Minibinder mutations at a helical site on a VRR-NUC domain-containing protein

A tryptophan marks this site on the VRR-NUC domain-containing protein. It sits in a helix beside a threonine and a leucine, with basic residues toward one end and a proline-bearing loop at the other. All structures and outcomes here were computed, with effects on binding predicted from modelled interfaces rather than measured.

Target sequence: MTYEELKEQHNSQSKRSNPKHEESKLQRSCVTWFRLQYPEYVLFAVPNGGYRNVKEAAIMKAEGVLAGVADLFLMLPRKGYSGMFIEMKYGLGKQSNEQIKFQTNSEEQGYKYVVANSLEGFMSEMNSYIR

Starting binder sequence: NIAFELMELFIATQDEKVFDALLELAEKYAARVQGKKEEEMTPEEKQQRKDGETILQLLRLYGKGAPPEERRKFVEEAQ

Modelled complex:
């Protein structure tokens, strides 16, 4: 059984109570909306790797994967910031300690950092930042 | 057009698989215009961009619990 098969099996069995599945759908909706609304600007995801085992996780860290990095980055300077990081959360999801550390570091370096927990909130943050 | 056929099907069924198909279609339309300025888009791409926006608004109305008649009217007016 591959990791992807195991991951899909687990998600299917707990679909109604799987906040990661719902968070993924929210993120897809947000990215799609952004691409349709602002096709000329660059928004990209920072993949967390979806590690397959401990050995693969160690290799990814050696390749530069950093714990706590936000889900998305808007590569557009605006409002005195060098760009904007967006952390996606679903429902009552909260930032981890590593995500809070990343937020602090990014803000110290002149980036905007926001947490979006809905498509409406995401849209509001993007429009406010860009316009 | 396929976007509106799928939107009507979703209104009639509220089927999760139709929801997923609509999102995938909007993603496909978004990918076609990604990196383009408006003047670089063909008329077909502009229409698909508009249809993708319509899809996302329907899914948003559904997620917010909009009544079925409001969702139906939205699709009819967008068409």
């Amino acid at each position: 059984m591959t990791y992807e098969e195991l991951k899909e099996q687990h998600n299917s069995q707990s679909k109604r109570s799987n906040p990661k599945h719902e968070e993924s759908k929210l993120q897809r909706s947000c990215v799609t909306w952004f691409r349709l609304q602002y096709p000329e600007y660059v928004l990209f995801a920072v993949p967390n790797g979806g590690y397959r085992n401990v050995k693969e996780a160690a290799i990814m860290k050696a390749e530069g994967v950093l714990a706590g990095v936000a889900d998305l980055f808007l590569m557009l300077p605006r409002k005195g910031y060098s760009g904007m990081f967006i952390e996606m959360k679903y429902g009552l999801g909260k930032q981890s300690n590593e995500q809070i550390k990343f937020q602090t570091n990014s803000e110290e370096q002149g980036y905007k950092y926001v947490v979006a927990n809905s498509l409406e909130g995401f849209m509001s943050e993007m429009n406010s930042y860009i316009r | 057009n396929i976007a509106f056929e799928l939107m009507e099907l979703f209104i009639a069924t509220q089927d999760e698989k139709v929801f997923d198909a609509l999102l995938e279609l909007a993603e496909k339309y978004a990918a076609r215009v990604q990196g383009k300025k408006e003047e670089e888009m063909t008329p077909e791409e502009k229409q698909q961009r508009k249809d993708g926006e319509t899809i996302l608004q329907l899914l948003r109305l559904y997620g917010k619990g909009a009544p079925p008649e409001e969702r139906r009217k939205f699709v009819e007016e967008a068409q």

The binder's second helix ran along the target's basic edge, pairing Glu16 and Asp20 with target Lys25, and Glu27 with target Arg28. The following loop met target Pro39. From the third helix, Leu56 rested against target Thr32, Trp33 and Leu36, while Arg60 and Lys64 formed salt bridges with target Glu120. All mutations were in the binder, and each variant was compared with the parent sequence, the best design up to that point.

Arg60→Leu ranked far better and was carried forward. Leucine gave up the salt bridge to target Glu120 but still packed against that residue and target Leu119, while binder Lys64 kept its own bridge. A compact hydrophobic side chain probably suited this partly nonpolar patch better than a long, charged one.

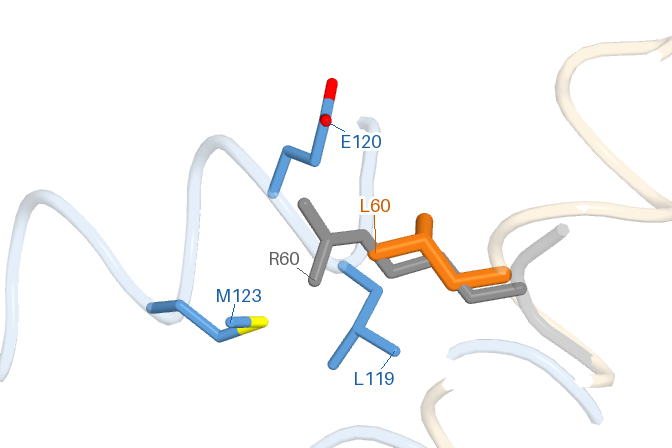
Arg60→Leu near target Leu119, Glu120 and Met123, with the old side chain gray, the new one orange and target residues blue. Each close-up shows one of several predicted models, with close polar atoms joined by dashes; the text goes by what most predictions agree on, which may be fewer bonds.

Ala30→Arg, Leu56→Ala and Lys64→Arg together ranked far worse. The variant could not be placed reliably on the target. Binder Ala30 had fitted against target Thr32, Arg35 and Leu36, so arginine may have brought crowding and charge repulsion, while alanine at 56 would have offered target Trp33 little cover.

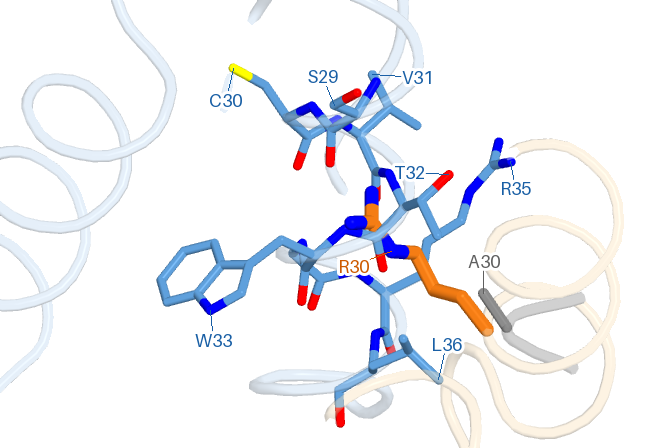
Ala30→Arg laid onto the parent's pose, beside the target stretch from Ser29 to Leu36.

The combination of Gly35→Gln, Lys36→Tyr and Lys64→Asn was predicted to diminish binding greatly. In the binder loop, Gln35 kept the backbone hydrogen bond to target Pro39 and added contact with target Val42, while position 36 stayed peripheral. Asn64 replaced the salt bridge and packing at target Glu120 with a hydrogen bond. Losing that charge pair, or the flexibility of the loop glycine, could have been responsible.

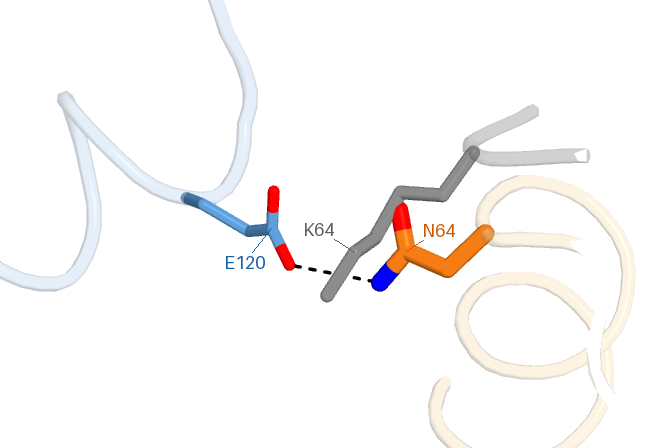
Lys64→Asn beside target Glu120.

Glu16→Ala alone ranked worse. Alanine made no lasting contact where glutamate had paired with target Lys25, and binder Arg49 also lost its packing against target Leu36. The acid appeared useful even with binder Asp20 serving the same lysine.

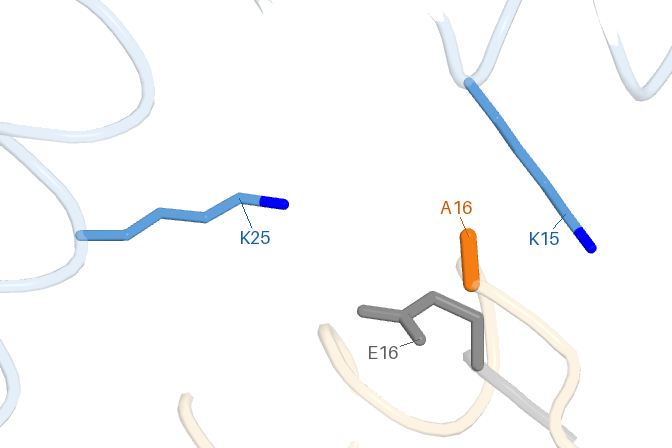
Glu16→Ala with target Lys15 and Lys25.

A variant carrying Asp20→Trp, Ala30→Ile and Leu56→Phe was predicted to be very harmful. No dependable binding arrangement emerged. It had removed an acid facing target Lys25 and enlarged side chains facing target Thr32, but those effects could not be separated.

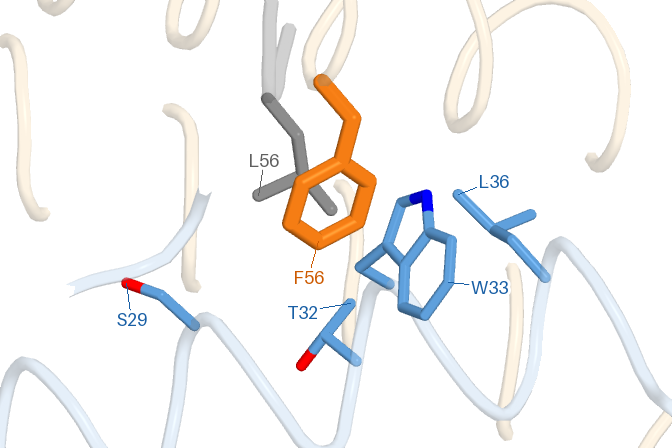
Leu56→Phe near target Ser29, Thr32, Trp33 and Leu36.

Asp20→Pro with Ala26→Ile ranked far worse. Ile26 packed against target Thr32, which alanine had only grazed, but Pro20 lost the bridge to target Lys25. The binder shifted, pulling its Leu23 off target Arg28 and its Leu56 off Thr32. Proline lacks a backbone amide hydrogen and may also have disturbed the second helix.

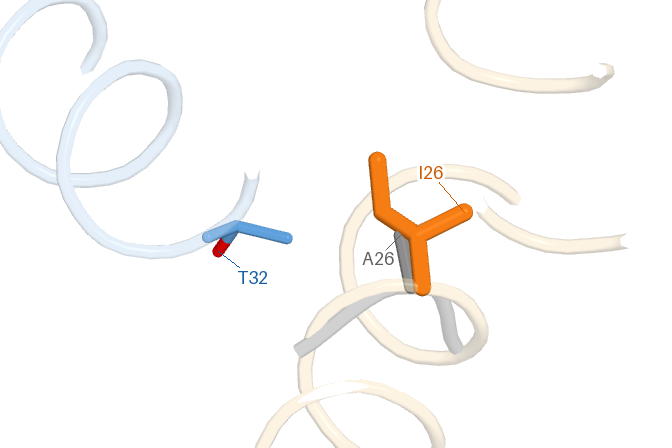
Ala26→Ile beside target Thr32.

Glu53→Asp and Leu56→Phe were jointly predicted to diminish binding. The shorter Asp53 largely withdrew from target Leu36, while Phe56 extended its contacts to target Leu36 and Leu119. The binder moved, gaining contact with target Tyr3 and Leu6 but losing the Asp20 bridge to target Lys25 and packing at target Arg28.

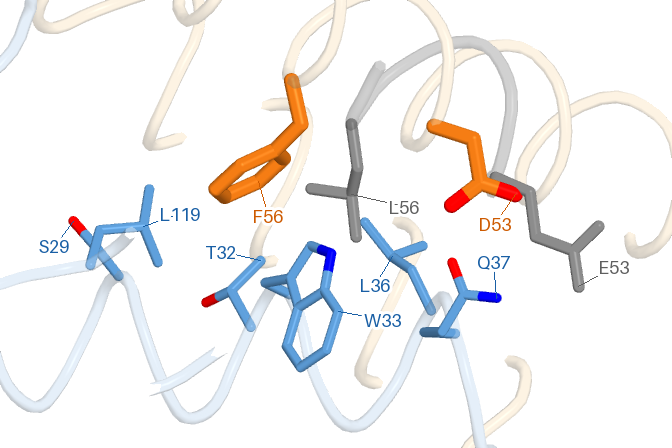
Leu56→Phe and Glu53→Asp near target Thr32, Trp33, Leu36, Gln37 and Leu119.

Leu56→Phe by itself ranked worse. The ring reached target Ser29, Leu36 and Leu119 as well as Thr32 and Trp33, yet the binder again shifted and lost the same contacts with target Lys25 and Arg28. The rigid ring seemed to gain local packing by displacing the neighboring helix, and it needed no help from Asp53 to lower the ranking.

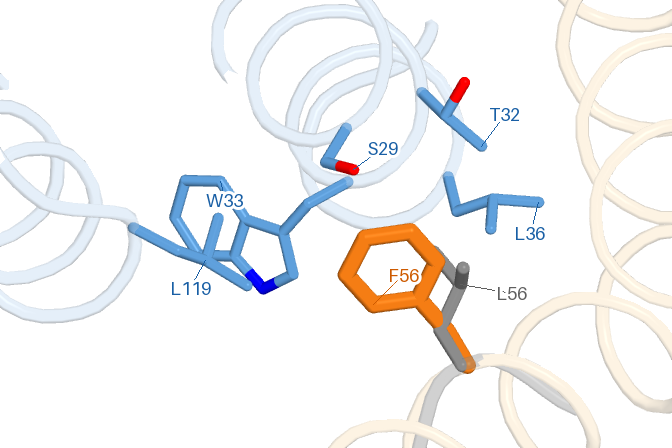
Leu56→Phe near target Ser29, Thr32, Trp33, Leu36 and Leu119, with the old binder laid onto the new pose.

Pairing Asp20→Gln with Glu27→His was predicted to diminish binding sharply. The model settled on no convincing pose. The original acids had paired with target Lys25 and Arg28, so removing both negative charges plausibly left the basic edge poorly matched.

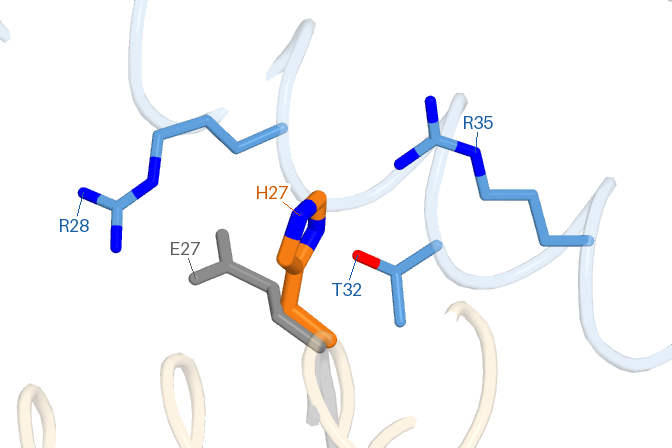
Glu27→His laid onto the parent's pose, near target Arg28, Thr32 and Arg35.

Val33→Ile together with Gly63→Glu ranked better, and both entered the parent sequence. The slightly longer isoleucine kept contact with target Pro39 and reached target Leu36. Binder Phe19 gained packing against target Lys25, although Gln34 lost its hydrogen bond to target Arg35. Glu63 had no consistent partner but may have steadied the third helix, since glutamate favors helices more than glycine does. Either mutation could have supplied the gain.

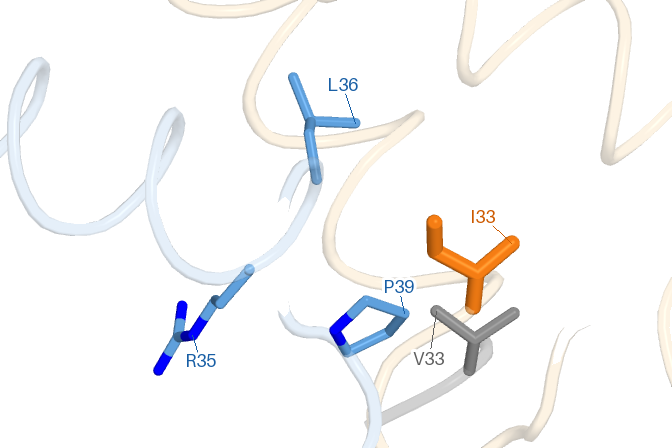
Val33→Ile near target Arg35, Leu36 and Pro39.

Glu16→Asn, Gln34→Glu and Gly65→Ala were predicted to be harmful as a set. Glu34 formed a new salt bridge with target Arg35, and Ala65 lost only a faint contact with target Tyr3. Asn16 escaped the nearby negative charge of target Glu22 but surrendered the bridge to target Lys25, a loss that echoed the alanine result.

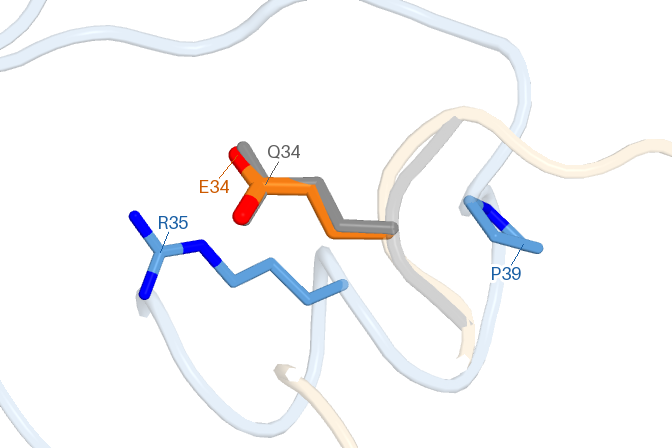
Gln34→Glu near target Arg35 and Pro39.

With Glu16→Pro, Ile33→Ser and Pro67→Ala, the design ranked far worse. Position 16 again lost target Lys25, and the small, polar Ser33 left target Leu36 and scarcely reached Pro39. Binder Ala30 also came away from target Arg35. Position 67 had no stable contact in either form, so the other mutations were the likelier causes.

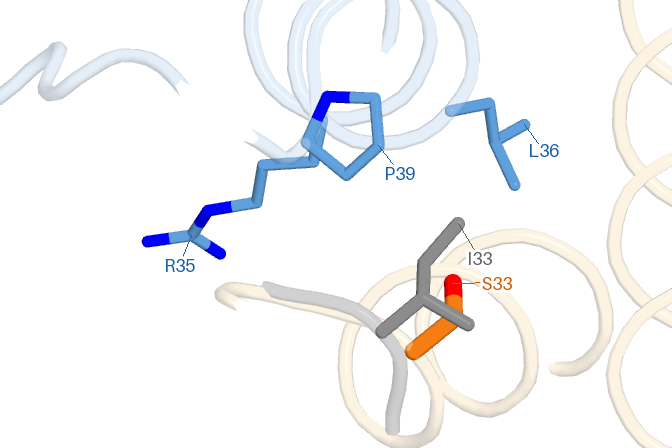
Ile33→Ser near target Arg35, Leu36 and Pro39.

Glu24→Ile, Gly65→Phe and Ala66→Val together were predicted to diminish binding. Position 24 remained at the fringe of target Arg28, the loop positions lost their glancing contact with target Tyr3, and binder Glu53 left target Leu36. These modest changes did not clearly explain the result, though the added hydrophobic groups found nothing to pack against.

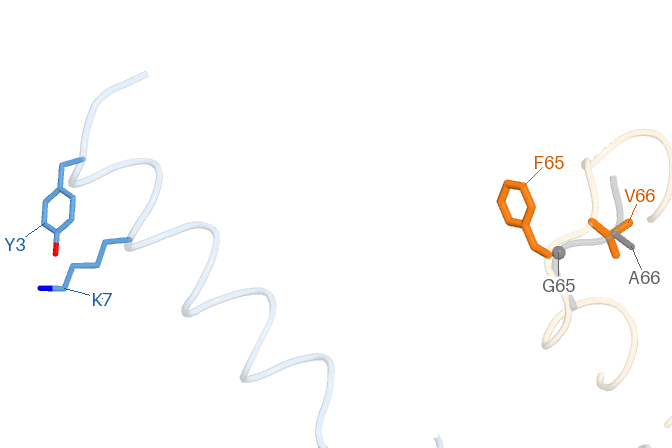
Gly65→Phe and Ala66→Val with target Tyr3 and Lys7.

The variant combining Ile33→Val, Leu60→Ser and Lys64→Thr ranked worse. Val33 only brushed target Leu36 and Pro39. Ser60 still touched target Leu119 and hydrogen-bonded to target Glu120, but Thr64 lost the salt bridge there. The shorter side chains probably loosened both ends of the interface.

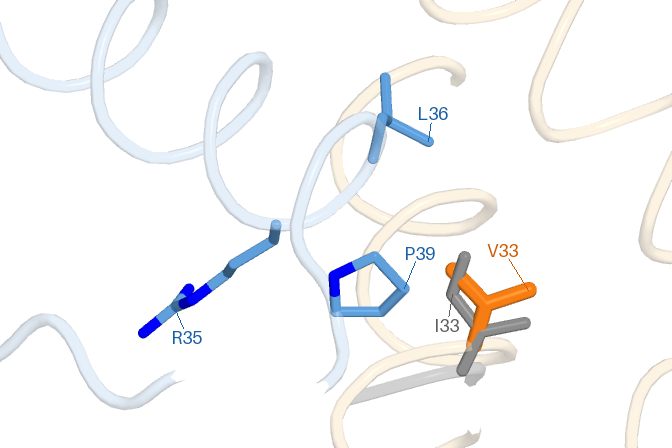
Ile33→Val near target Arg35, Leu36 and Pro39.

Phe19→Val, Ile33→Met and Glu63→Ala were predicted to be strongly harmful in combination. Val19 lost the ring's packing against target Lys25, and Met33 made only marginal contact with target Leu36 and Pro39, suggesting that shape mattered there as well as hydrophobicity. Ala63, like the glutamate, had no steady partner. Binder Gln34 regained its hydrogen bond to target Arg35, evidently without compensating.

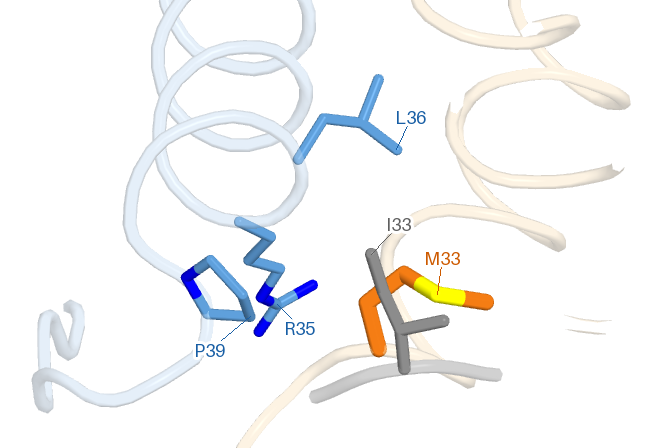
Ile33→Met near target Arg35, Leu36 and Pro39.

Glu27→Ser plus Gly52→Val ranked far worse. Serine lost the bridge to target Arg28 and most contact with target Thr32, while Val52 pressed against target Leu36, which glycine had hardly touched. The binder slid, its Asp20 switching from target Lys25 to Arg28 and its Ile33 leaving target Pro39. The missing acid, the added bulk or both may have moved it.

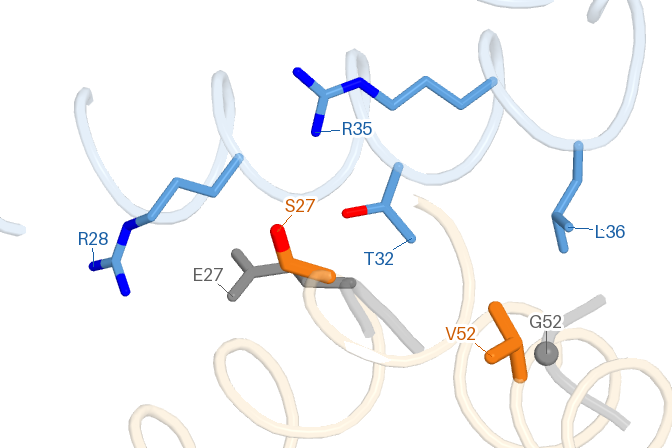
Glu27→Ser and Gly52→Val near target Arg28, Thr32, Arg35 and Leu36.

Arg72→Ala was predicted to be harmless, ranking about level with the parent sequence, and was not carried forward. This position in the fourth helix had no regular contact with the target before or after.

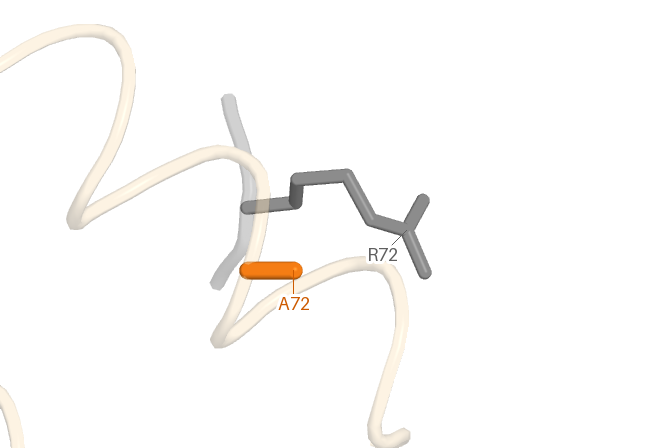
Arg72→Ala, with no target residue close enough to be drawn.

Glu40→Gln, Leu56→Met and Leu59→Phe together were predicted to boost binding, giving a new parent sequence. Met56 kept target Thr32 and Trp33 and added Ser29, perhaps because a flexible chain could settle where the phenylalanine ring had forced a shift. Phe59 lightly touched target Ser29 and Leu119, and position 40 stayed out of contact. Binder Leu60 exchanged target Leu119 for Met123, Glu63 gained packing against target Tyr3 and Ser118, and Glu53 left target Leu36. No variant isolated the source of the improvement.

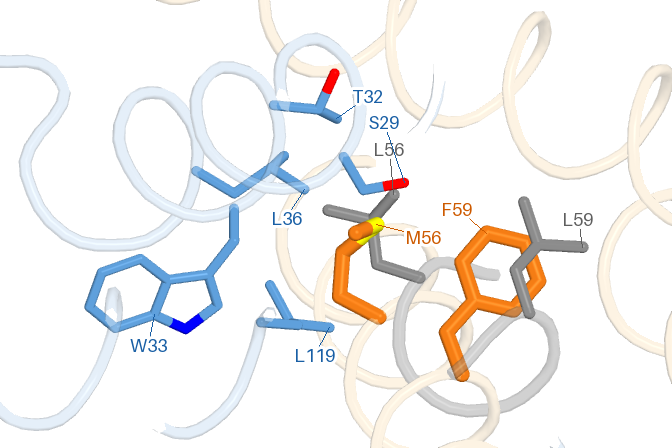
Leu56→Met and Leu59→Phe near target Ser29, Thr32, Trp33, Leu36 and Leu119.

Ala30→Tyr, Arg49→Tyr and Glu63→Phe ranked far worse. Tyr30 reached target Pro39, while Tyr49 lost that contact and the hydrogen bond to the backbone of target Gln37, keeping the one to Leu36. Phe63 gave up glutamate's hydrogen bonds to the backbone of target Leu119 and Glu120 and lay against target Lys25, Leu26 and Leu119. The binder shifted and its Gly35 lost the backbone bond to Pro39, suggesting that the rings could not all fit the parent's arrangement.

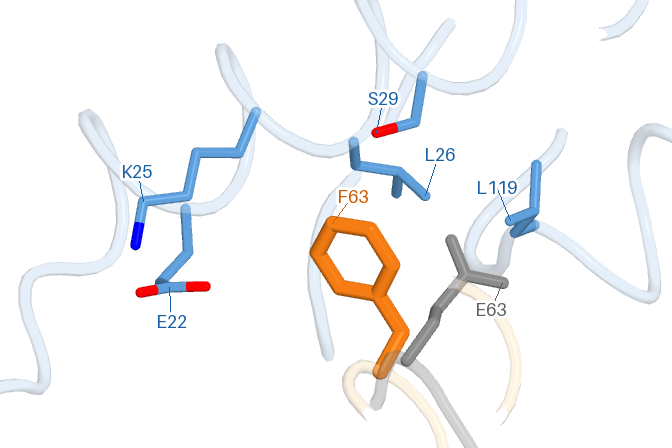
Glu63→Phe near target Glu22, Lys25, Leu26, Ser29 and Leu119, with the old binder laid onto the new pose.

The best design overall carried Val33→Ile, Glu40→Gln, Leu56→Met, Leu59→Phe, Arg60→Leu and Gly63→Glu, and it ranked far better than the start. Its confidently modelled interface also extended to the target's N-terminal region, with binder Phe10 and Phe19 against target Leu6, and binder Tyr62 forming a backbone hydrogen bond with target Tyr3.

Final binder sequence: NIAFELMELFIATQDEKVFDALLELAEKYAARIQGKKEEQMTPEEKQQRKDGETIMQLFLLYEKGAPPEERRKFVEEAQ

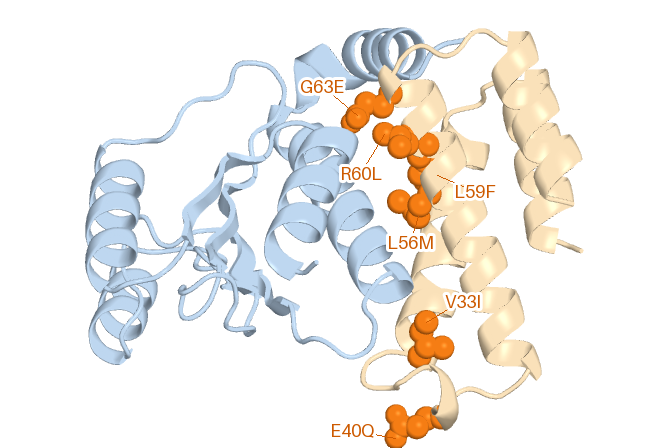
The final complex, with the target pale blue, the binder pale orange and side chains that differ from the start as orange spheres.

Taken together, the predictions favored a hydrophobic center flanked by matched charges. Target Lys25 and Arg28 were best met by acids at binder positions 16, 20 and 27, and target Glu120 by lysine at 64. Between them, the preferred designs had leucine or methionine at 56 against target Thr32 and Trp33, leucine at 60 by target Leu119 and Met123, a small alanine at 30, and isoleucine at 33 against target Leu36 and Pro39. Binder Gly35, Arg49 and Glu63 supplied hydrogen bonds to the target's backbone. Only the preferences at 16 and 60, and for leucine over phenylalanine at 56, rested on single mutations; the rest were inferred from combinations.

The predictions argued against removing the acids, putting proline in the second helix, placing a rigid ring at 56, or adding bulk at 30 or 52. Extra packing did not pay in any variant that shifted the binder from its pose, so the favored side chains were those that filled the available space while preserving the surrounding contacts.